# An antibody Fv against a bacterial gamma-glutamylcyclotransferase

The starting design was an antibody Fv modelled with both of its chains resting against a gamma-glutamylcyclotransferase from an Alphaproteobacteria bacterium. Nothing described here was measured; every structure and every effect on binding is a prediction.

Target sequence: MPRARVTQQNRPAKLYFAYGSNMHMPSMRIRCPRARLLSTAMLSDWEFFINTQGYASIRPVDDQEVHGALWTIGPREEAALNLYEDIADQLYLRVTVNVISSRETYRDVLTYVATNRRPGRPRAGYMPLVHESAEQLDLPEGYRDFLRTWD

Starting design: VH: EVQLVESGGGLVQPGGSLRLSCAASGFDLDDYDMHWVRQAPGKGLEWVAYIRVEWDFRSYADSVKGRFTISADTSKNTAYLQMNSLRAEDTAVYYCAREGSYYDSDSGIYYYSGLDYWGQGTLVTVSS VL: DIQMTQSPSSLSASVGDRVTITCRASQSVINDLAWYQQKPGKAPKLLIYSASSLQSGVPSRFSGSRSGTDFTLTISSLQPEDFATYYCQQYLTIPTTFGQGTKVEIK

The two are predicted to dock like this:
């Protein structure tokens, strides 16, 4: 029986930066079962906020930073994320950013930015999920304090 | 029957190179994450690298980054560890191991389940 | 990187004793923790995965539990074949990391 000559070697992983609910391990494992957490990472000159629809997003802001989870994903995971972020109805847009871990800089990393950029209030239950995730990932204490200002 | 057989270990001088092989049988290499783990004499286990062949994704411990390259040849169902610029501290038994996974129907979540199969190891000695 | 600290580094016990080995993670690893047994000259063998799930073929005297970042491997009644070194491993993040090991000696 011939063993397959695996052409999947031509499908490199993408890196995905999550700063909101997709930092939550149980949620991400349901949404993207084969995704693997690589590390935490930081995005310079961006700021986390909650928009008027209650969705988390980020926006460019000098001298601010966003901390989050850096995931390895494949094509199926990317498709699942696009569906979850409702790209077809332009709830979120696909963006590439450069993020920094304790080990290295990662370039051209996928993230999602909400089209609604107006600051608002989080939906019920959302920030507790983000706080749990940020604590689990051991994100910097000052950043976790900043996230609490969005309660 | 799942088996992993390492080969290619031996004695090498500092600065030298060596390529280890991990021949897999009983499963397709493309379906699992494959790891190299080493153990220096009298010491504990140290992770070295892993590859997910399907995504051509590779990751390395800091101690070997830039010197070691993990790869696979799916037509031979074999993983490799190319070790360059070897140092005395690279002296160890090198194991290849498969990382298992399972679906939990109660939660609907896929889980990784640790390194469920290991080879018997191949010794690399780096000595002048 | 997530550090895994095992205790004790070694212990001696008699056949039939209850043995407990502890592993502490430097930060949360949820339940992504495995325990391995290694006998001299042999490859490690997976005992427990997902903190408390028993690998197929492993005797039921082995069990695992979690309290926060503290993980425990318990051997309920030590047998002569349980003489070995035991390792924990977190596999939530890369690099995956092992504890330093616990050598169990039978008196």
């Amino acid at each position: 029986m011939p063993r397959a000559r695996v052409t999947q070697q031509n499908r490199p992983a993408k890196l995905y930066f999550a700063y909101g609910s997709n930092m939550h391990m149980p949620s991400m494992r349901i949404r993207c079962p084969r995704a693997r957490l690589l590390s935490t990472a930081m995005l310079s000159d961006w700021e986390f906020f909650i928009n008027t629809q209650g969705y988390a997003s980020i926006r460019p802001v000098d001298d601010q930073e966003v901390h989050g989870a850096l995931w390895t994903i494949g094509p199926r995971e990317e498709a699942a994320l696009n569906l979850y972020e409702d790209i077809a109805d332009q709830l979120y847009l696909r963006v590439t950013v450069n993020v920094i871990s304790s080990r290295e800089t990662y370039r051209d990393v996928l993230t999602y930015v909400a089209t609604n950029r107006r600051p608002g209030r989080p939906r019920a239950g959302y920030m507790p999920l983000v706080h749990e995730s940020a604590e689990q990932l051991d994100l910097p204490e000052g950043y976790r304090d900043f996230l609490r200002t969005w309660d | 029957e799942v088996q992993l057989v390492e080969s290619g270990g031996g004695l090498v001088q500092p600065g030298g190179s060596l390529r280890l092989s991990c021949a897999a049988s009983g499963f397709d290499l493309d379906d699992y994450d494959m790891h190299w783990v080493r153990q220096a004499p009298g010491k504990g286990l140290e992770w070295v690298a892993y590859i997910r062949v399907e995504w051509d994704f590779r990751s390395y411990a800091d101690s070997v980054k830039g010197r070691f390259t993990i790869s696979a040849d799916t037509s031979k169902n074999t993983a490799y560890l190319q070790m360059n610029s070897l140092r005395a501290e690279d002296t160890a038994v090198y194991y290849c191991a498969r990382e298992g996974s399972y679906y939990d129907s109660d939660s609907g979540i896929y889980y990784y389940s640790g390194l469920d199969y290991w080879g018997q190891g191949t010794l690399v000695t780096v000595s002048s | 990187d997530i550090q895994m600290t095992q205790s004790p580094s070694s212990l001696s016990a008699s056949v039939g004793d209850r043995v407990t080995i502890t592993c502490r993670a430097s930060q949360s690893v949820i339940n992504d923790l495995a325990w391995y047994q290694q006998k001299p000259g042999k490859a490690p063998k997976l005992l427990i995965y997902s903190a408390s799930s028993l690998q197929s073929g492993v005797p039921s005297r082995f069990s695992g539990s979690r309290s926060g970042t503290d993980f425990t491997l318990t051997i309920s009644s030590l047998q002569p074949e349980d003489f070995a070194t035991y390792y924990c491993q977190q596999y939530l993040t890369i690099p995956t990391t092992f504890g330093q090991g616990t050598k169990v000696e039978i008196k």

Residues are numbered sequentially along each chain. Those marked heavy or light belong to the binder, and all others to the target.

The site was rich in arginine. Heavy D33 and heavy E99 formed salt bridges with R36, heavy E54 with R11 and R34, and light D32 with R29. Heavy W55 lay among A13, R34, T72, I73, G74 and E77, while CDR-L3 ran along the strand from R36 to L38. Each variant was made from, and compared with, the best design up to that point, called the reference.

## 1. Heavy E54R

Heavy E54R reversed the charge of the CDR-H2 glutamate that bridged R11 and R34. It yielded a binder predicted to grip the target far less firmly than the reference, and was discarded. No reliable pose emerged. Placing a positive charge beside two arginines probably turned attraction into repulsion.

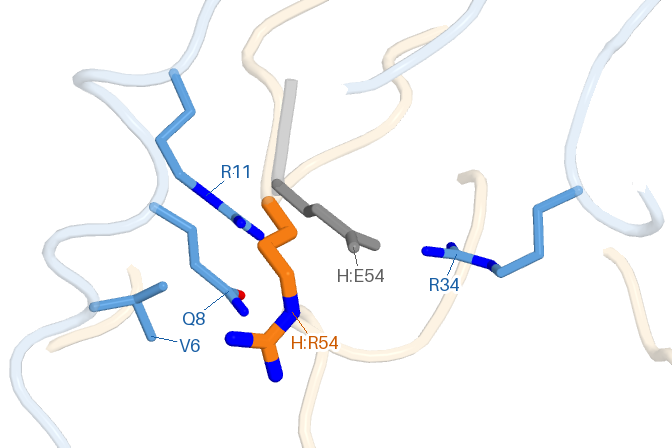
Heavy E54R, laid onto the earlier pose, is shown with R11 and R34, with the old side chain gray, the new one orange and target residues blue. Only one of the repeated predictions is pictured each time, with dashes for its possible hydrogen bonds; a bond that most other predictions lack is treated as absent in the text.

## 2. Light D32N and light T96V

Light D32N neutralised the CDR-L1 aspartate paired with R29, and light T96V replaced a CDR-L3 threonine that had no consistent target contact. In silico, the pair raised affinity, and this variant became the reference.

Light N32 kept no stable contact, and light V96 only grazed R36. Elsewhere, light T93 gained packing on L38, while heavy Y112 lost its hydrogen bond to the R34 backbone and settled against R29. These contacts did not explain the gain, and neither substitution could be credited alone.

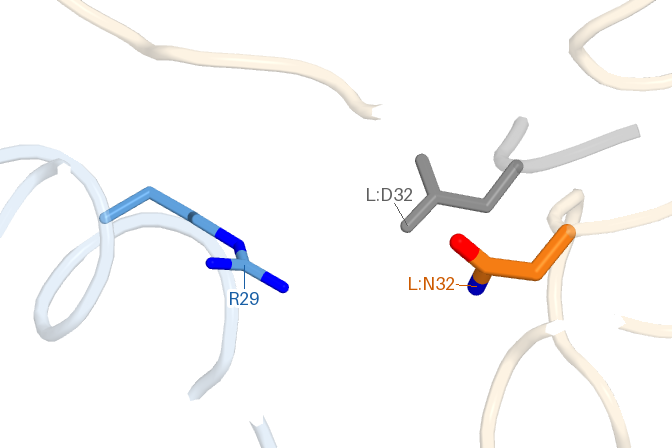
Light D32N is shown with R29.

## 3. Light S28D and light L92I

Light S28D replaced a serine hydrogen-bonded to the Q136 backbone, and light L92I altered a leucine lying against M25 and L37. Against the reference, this variant was predicted to bind much more weakly, and it was dropped.

The pose shifted. Light D28 only brushed M25, while light I92 packed on M25 and made a backbone hydrogen bond with L37. Heavy E54 lost its bridge to R34, and heavy W55 left R34 and T72. The new contacts, including a bridge from heavy R52 to E77, apparently did not compensate, though either substitution could have been responsible.

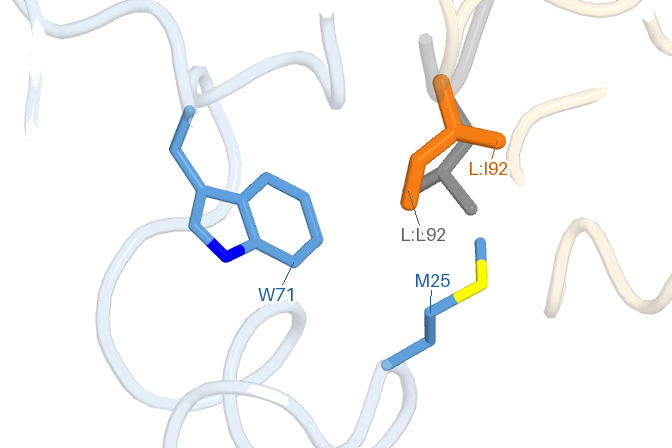
Light L92I is shown with M25 and W71, with the old binder laid onto the new pose.

## 4. Light I94G

Light I94 packed on L38 and shared a backbone hydrogen bond with it. Carrying light I94G, the binder was expected to attach more firmly, and it became the reference.

The glycine bonded to the L37 backbone instead, light T93 gained a backbone hydrogen bond to R36, and light I30 packed on M25. Removing the side chain probably let CDR-L3 fit the target strand better, outweighing a few contacts lost elsewhere.

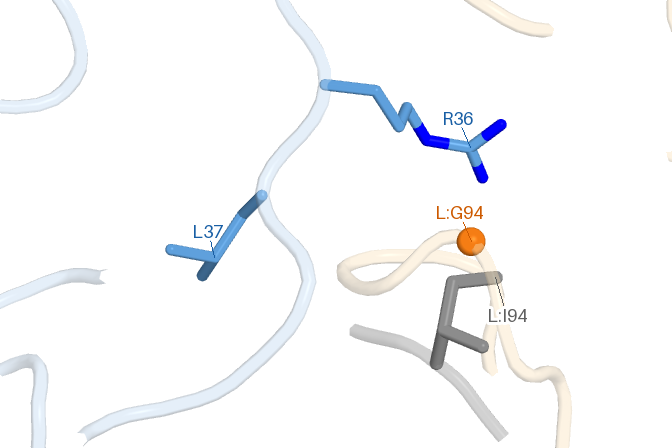
Light I94G is shown with R36 and L37, with the old binder laid onto the new pose.

## 5. Light P95L

Light P95L replaced the next residue, a proline resting on L38. In predicted binding, the variant fell far short of the reference and was set aside. The leucine scarcely reached L38 and R103, and light T93 lost its bond to R36. The proline ring may have held the loop in the shape needed to follow the strand.

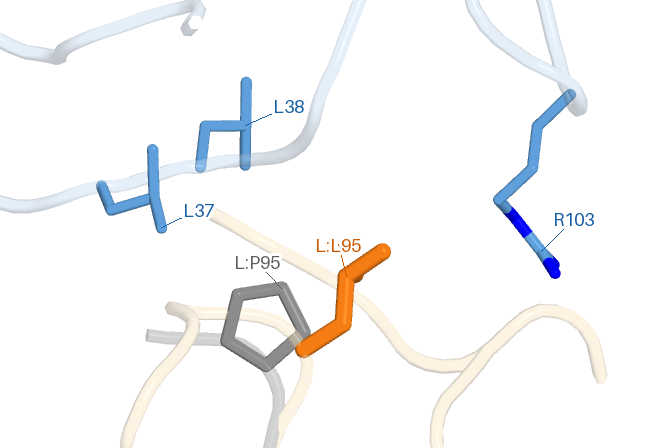
Light P95L is shown with L37, L38 and R103.

## 6. Heavy R52I

Heavy R52, in CDR-H2, hydrogen-bonded to the R34 backbone while sitting near the like charges of R34 and R36. Heavy R52I gave a binder with a much weaker predicted grip, so the arginine stayed. The variant could not be placed with confidence. Isoleucine cannot supply that side-chain hydrogen bond, which may have mattered more than any relief from repulsion.

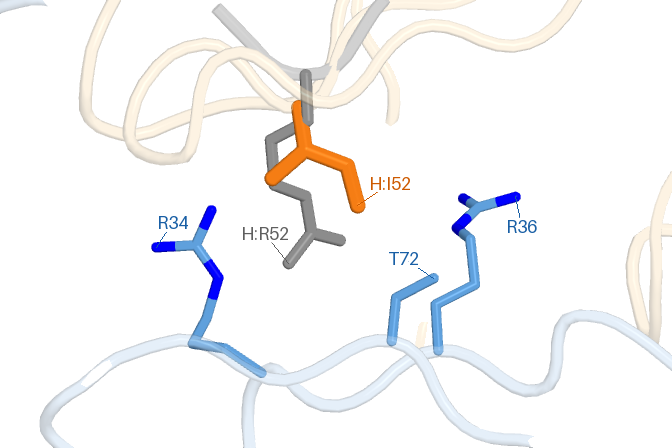
Heavy R52I is shown with R34, R36 and T72.

## 7. Light L92K

Light L92K put a lysine in place of the leucine packed against M25 and L37. Computed affinity dropped sharply, and the substitution was rejected. The pose was uncertain, but a charged side chain would be poorly suited to this hydrophobic patch, especially with R29 nearby.

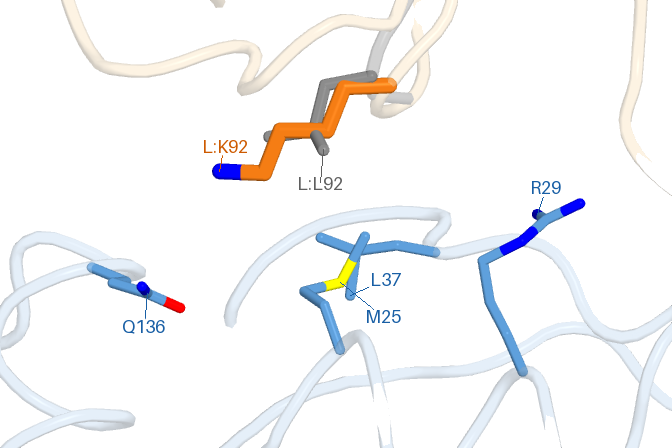
Light L92K is shown with M25, R29, L37 and Q136.

## 8. Light N32D

Light N32D restored the original aspartate where the asparagine had no lasting contact. The variant was predicted to bind tighter than the reference and took its place. The salt bridge with R29 returned, which probably accounted for the gain. In hindsight, light T96V was the likelier source of the improvement in variant 2, although it was never tested alone.

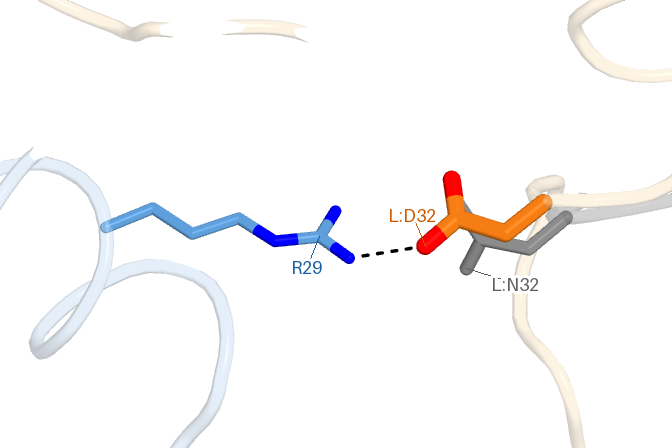
Light N32D is shown with R29.

## 9. Heavy V53P and light Y91V

Heavy V53P altered a residue that just reached N10, and light Y91V shortened one whose backbone hydrogen-bonded to R36. With both, the binder was expected to attach about as firmly as the reference, which was retained. Both contacts persisted. Because the bond to R36 came from the binder's backbone, it evidently did not require the tyrosine ring.

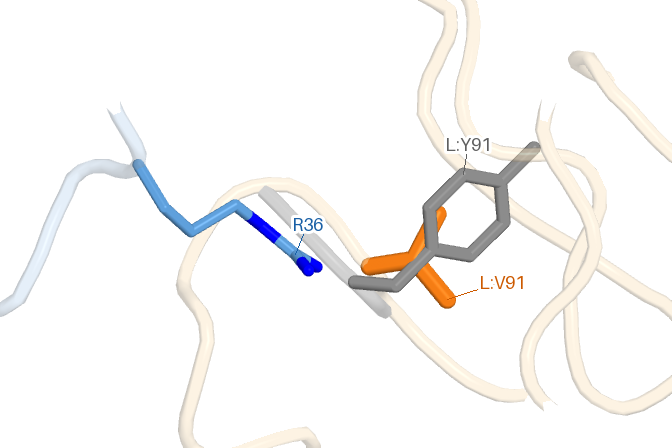
Light Y91V is shown with R36.

## 10. Light G94D

Light G94D added an acidic side chain to the glycine bonded to the L37 backbone. The variant greatly underperformed the reference in predicted binding and was not kept.

The aspartate packed on L38 and bonded to its backbone, as isoleucine had. Heavy F57 lost its packing on L38 and heavy Y112 its packing on R36, although heavy Y50 gained contacts with R36. Two very different side chains had thus given the same less favourable pairing, suggesting that this position was best left without one.

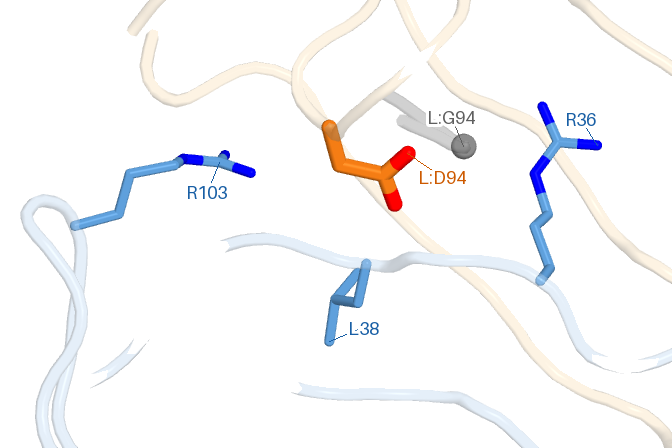
Light G94D is shown with R36, L38 and R103, with the old binder laid onto the new pose.

## 11. Heavy Y112W

Heavy Y112W enlarged the CDR-H3 aromatic residue lying against R36. The resulting binder was predicted to hold the target far less firmly, and the tyrosine was kept. The tryptophan packed on R34 instead, and the backbone hydrogen bonds from light Y91 and light T93 to R36, and from light S28 to Q136, disappeared. The larger ring probably disturbed the seating of the light chain.

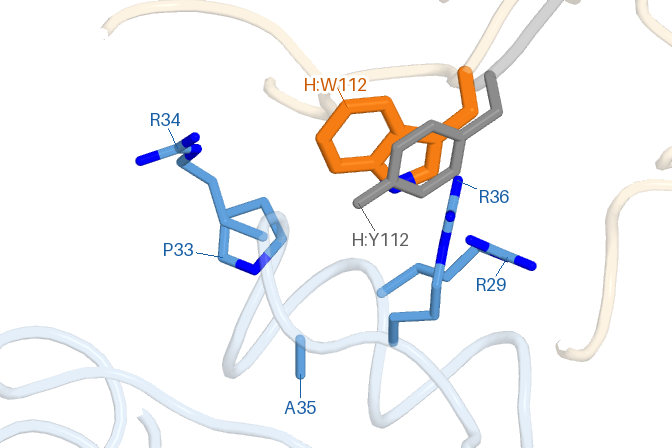
Heavy Y112W is shown with R29, P33, R34, A35 and R36.

## 12. Heavy Y110H

Heavy Y110H exchanged a CDR-H3 tyrosine packed on P33 and R34 for a smaller ring. Modelled affinity was essentially unaltered, and the reference stood. Histidine kept only the contact with P33, suggesting that the packing on R34 contributed little.

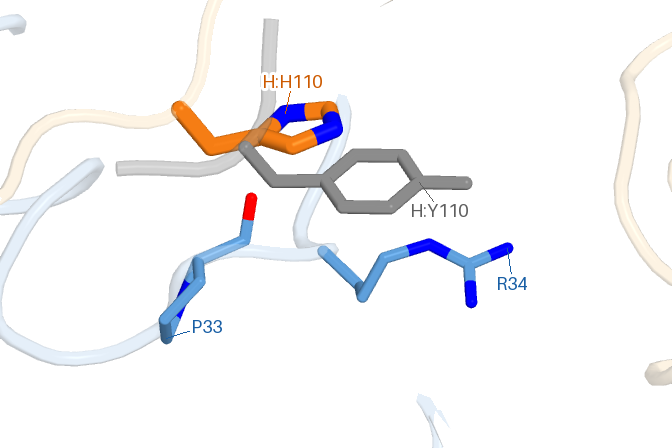
Heavy Y110H is shown with P33 and R34.

## 13. Heavy Y32H and light D32N

Heavy Y32H changed a CDR-H1 residue with no regular target contact, while light D32N again removed the charge facing R29. This variant was predicted to bind far more weakly than the reference and was discarded. Neither new residue held a contact. Loss of the salt bridge was a plausible cause, consistent with variant 8, but an indirect effect of the histidine could not be excluded.

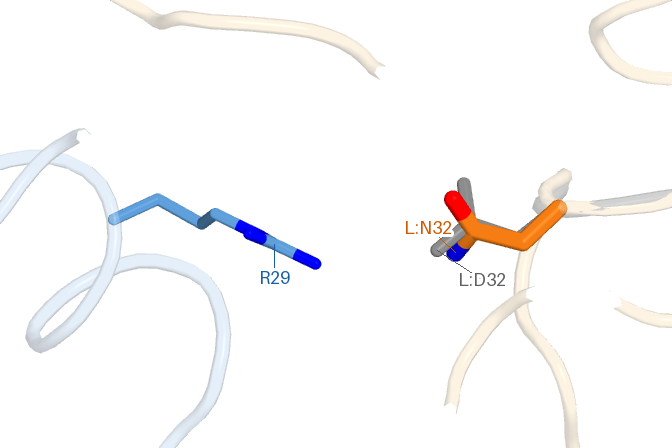
Light D32N is shown with R29.

## 14. Heavy S107T

Heavy S107, in CDR-H3, made only glancing contact with I30. Carrying heavy S107T, the binder was expected to attach with roughly equal firmness, and the substitution was not adopted. The threonine made no persistent contact, so this position appeared peripheral.

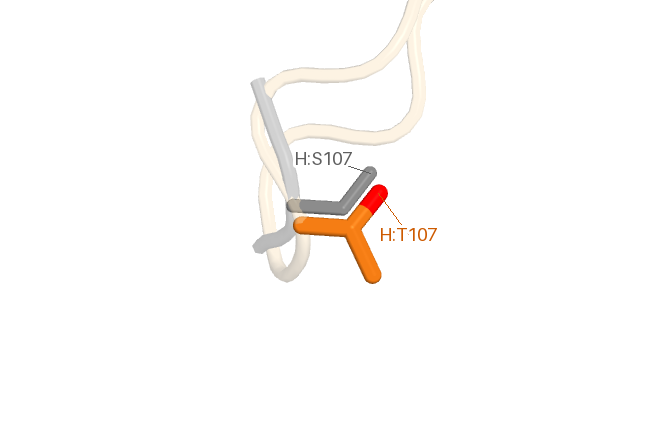
Heavy S107T is shown with no target residue near enough to draw.

## 15. Heavy Y50D

Heavy Y50D placed an aspartate where a CDR-H2 tyrosine lightly touched R36. The variant fell well below the reference in predicted binding, by a large margin, and was rejected. No dependable pose was found, and the tyrosine's slight contact did not explain the loss. Its ring may have supported the neighbouring loops, and R36 already had acidic partners.

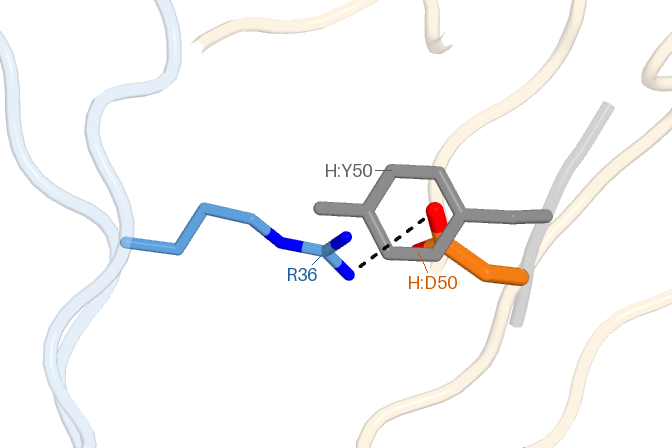
Heavy Y50D is shown with R36.

## What the predictions favoured

The best design was variant 8, which differed from the start only by light I94G and light T96V. Its interface was modelled with confidence, and its predicted binding was far better than that of the starting design.

Final design: VH: EVQLVESGGGLVQPGGSLRLSCAASGFDLDDYDMHWVRQAPGKGLEWVAYIRVEWDFRSYADSVKGRFTISADTSKNTAYLQMNSLRAEDTAVYYCAREGSYYDSDSGIYYYSGLDYWGQGTLVTVSS VL: DIQMTQSPSSLSASVGDRVTITCRASQSVINDLAWYQQKPGKAPKLLIYSASSLQSGVPSRFSGSRSGTDFTLTISSLQPEDFATYYCQQYLTGPVTFGQGTKVEIK

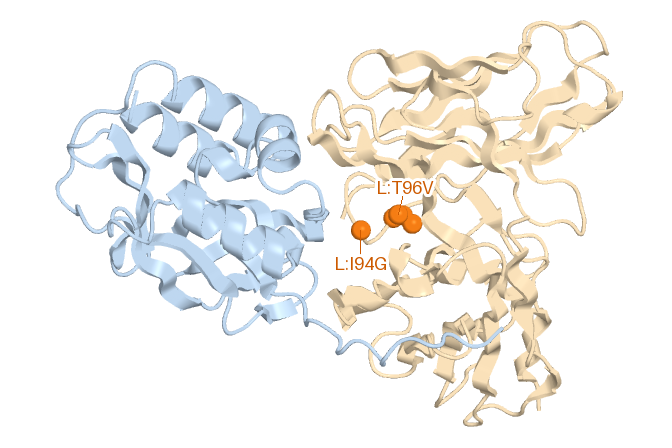
The final complex is shown with the target pale blue, the binder pale orange and the side chains that differ from the start as orange spheres.

The predictions favoured acidic residues facing the target's arginines: heavy E54 at R34, light D32 at R29, and the untested heavy D33 and heavy E99 at R36. They also favoured a CDR-L3 that followed the R36 to L38 strand, with leucine at light 92, glycine at light 94, proline at light 95 and, less certainly, valine at light 96. Heavy R52 was preferred to isoleucine, and tyrosine was the better residue tried at heavy 50 and heavy 112. Heavy W55 packed broadly but was never varied, while heavy 53, 107 and 110 and light 91 tolerated the changes tried.

The changes to avoid were positive charge at heavy 54 or light 92, a side chain at light 94, extra bulk at heavy 112 and loss of the proline at light 95. Nor did a nearby arginine justify adding an acid, as heavy Y50D illustrated.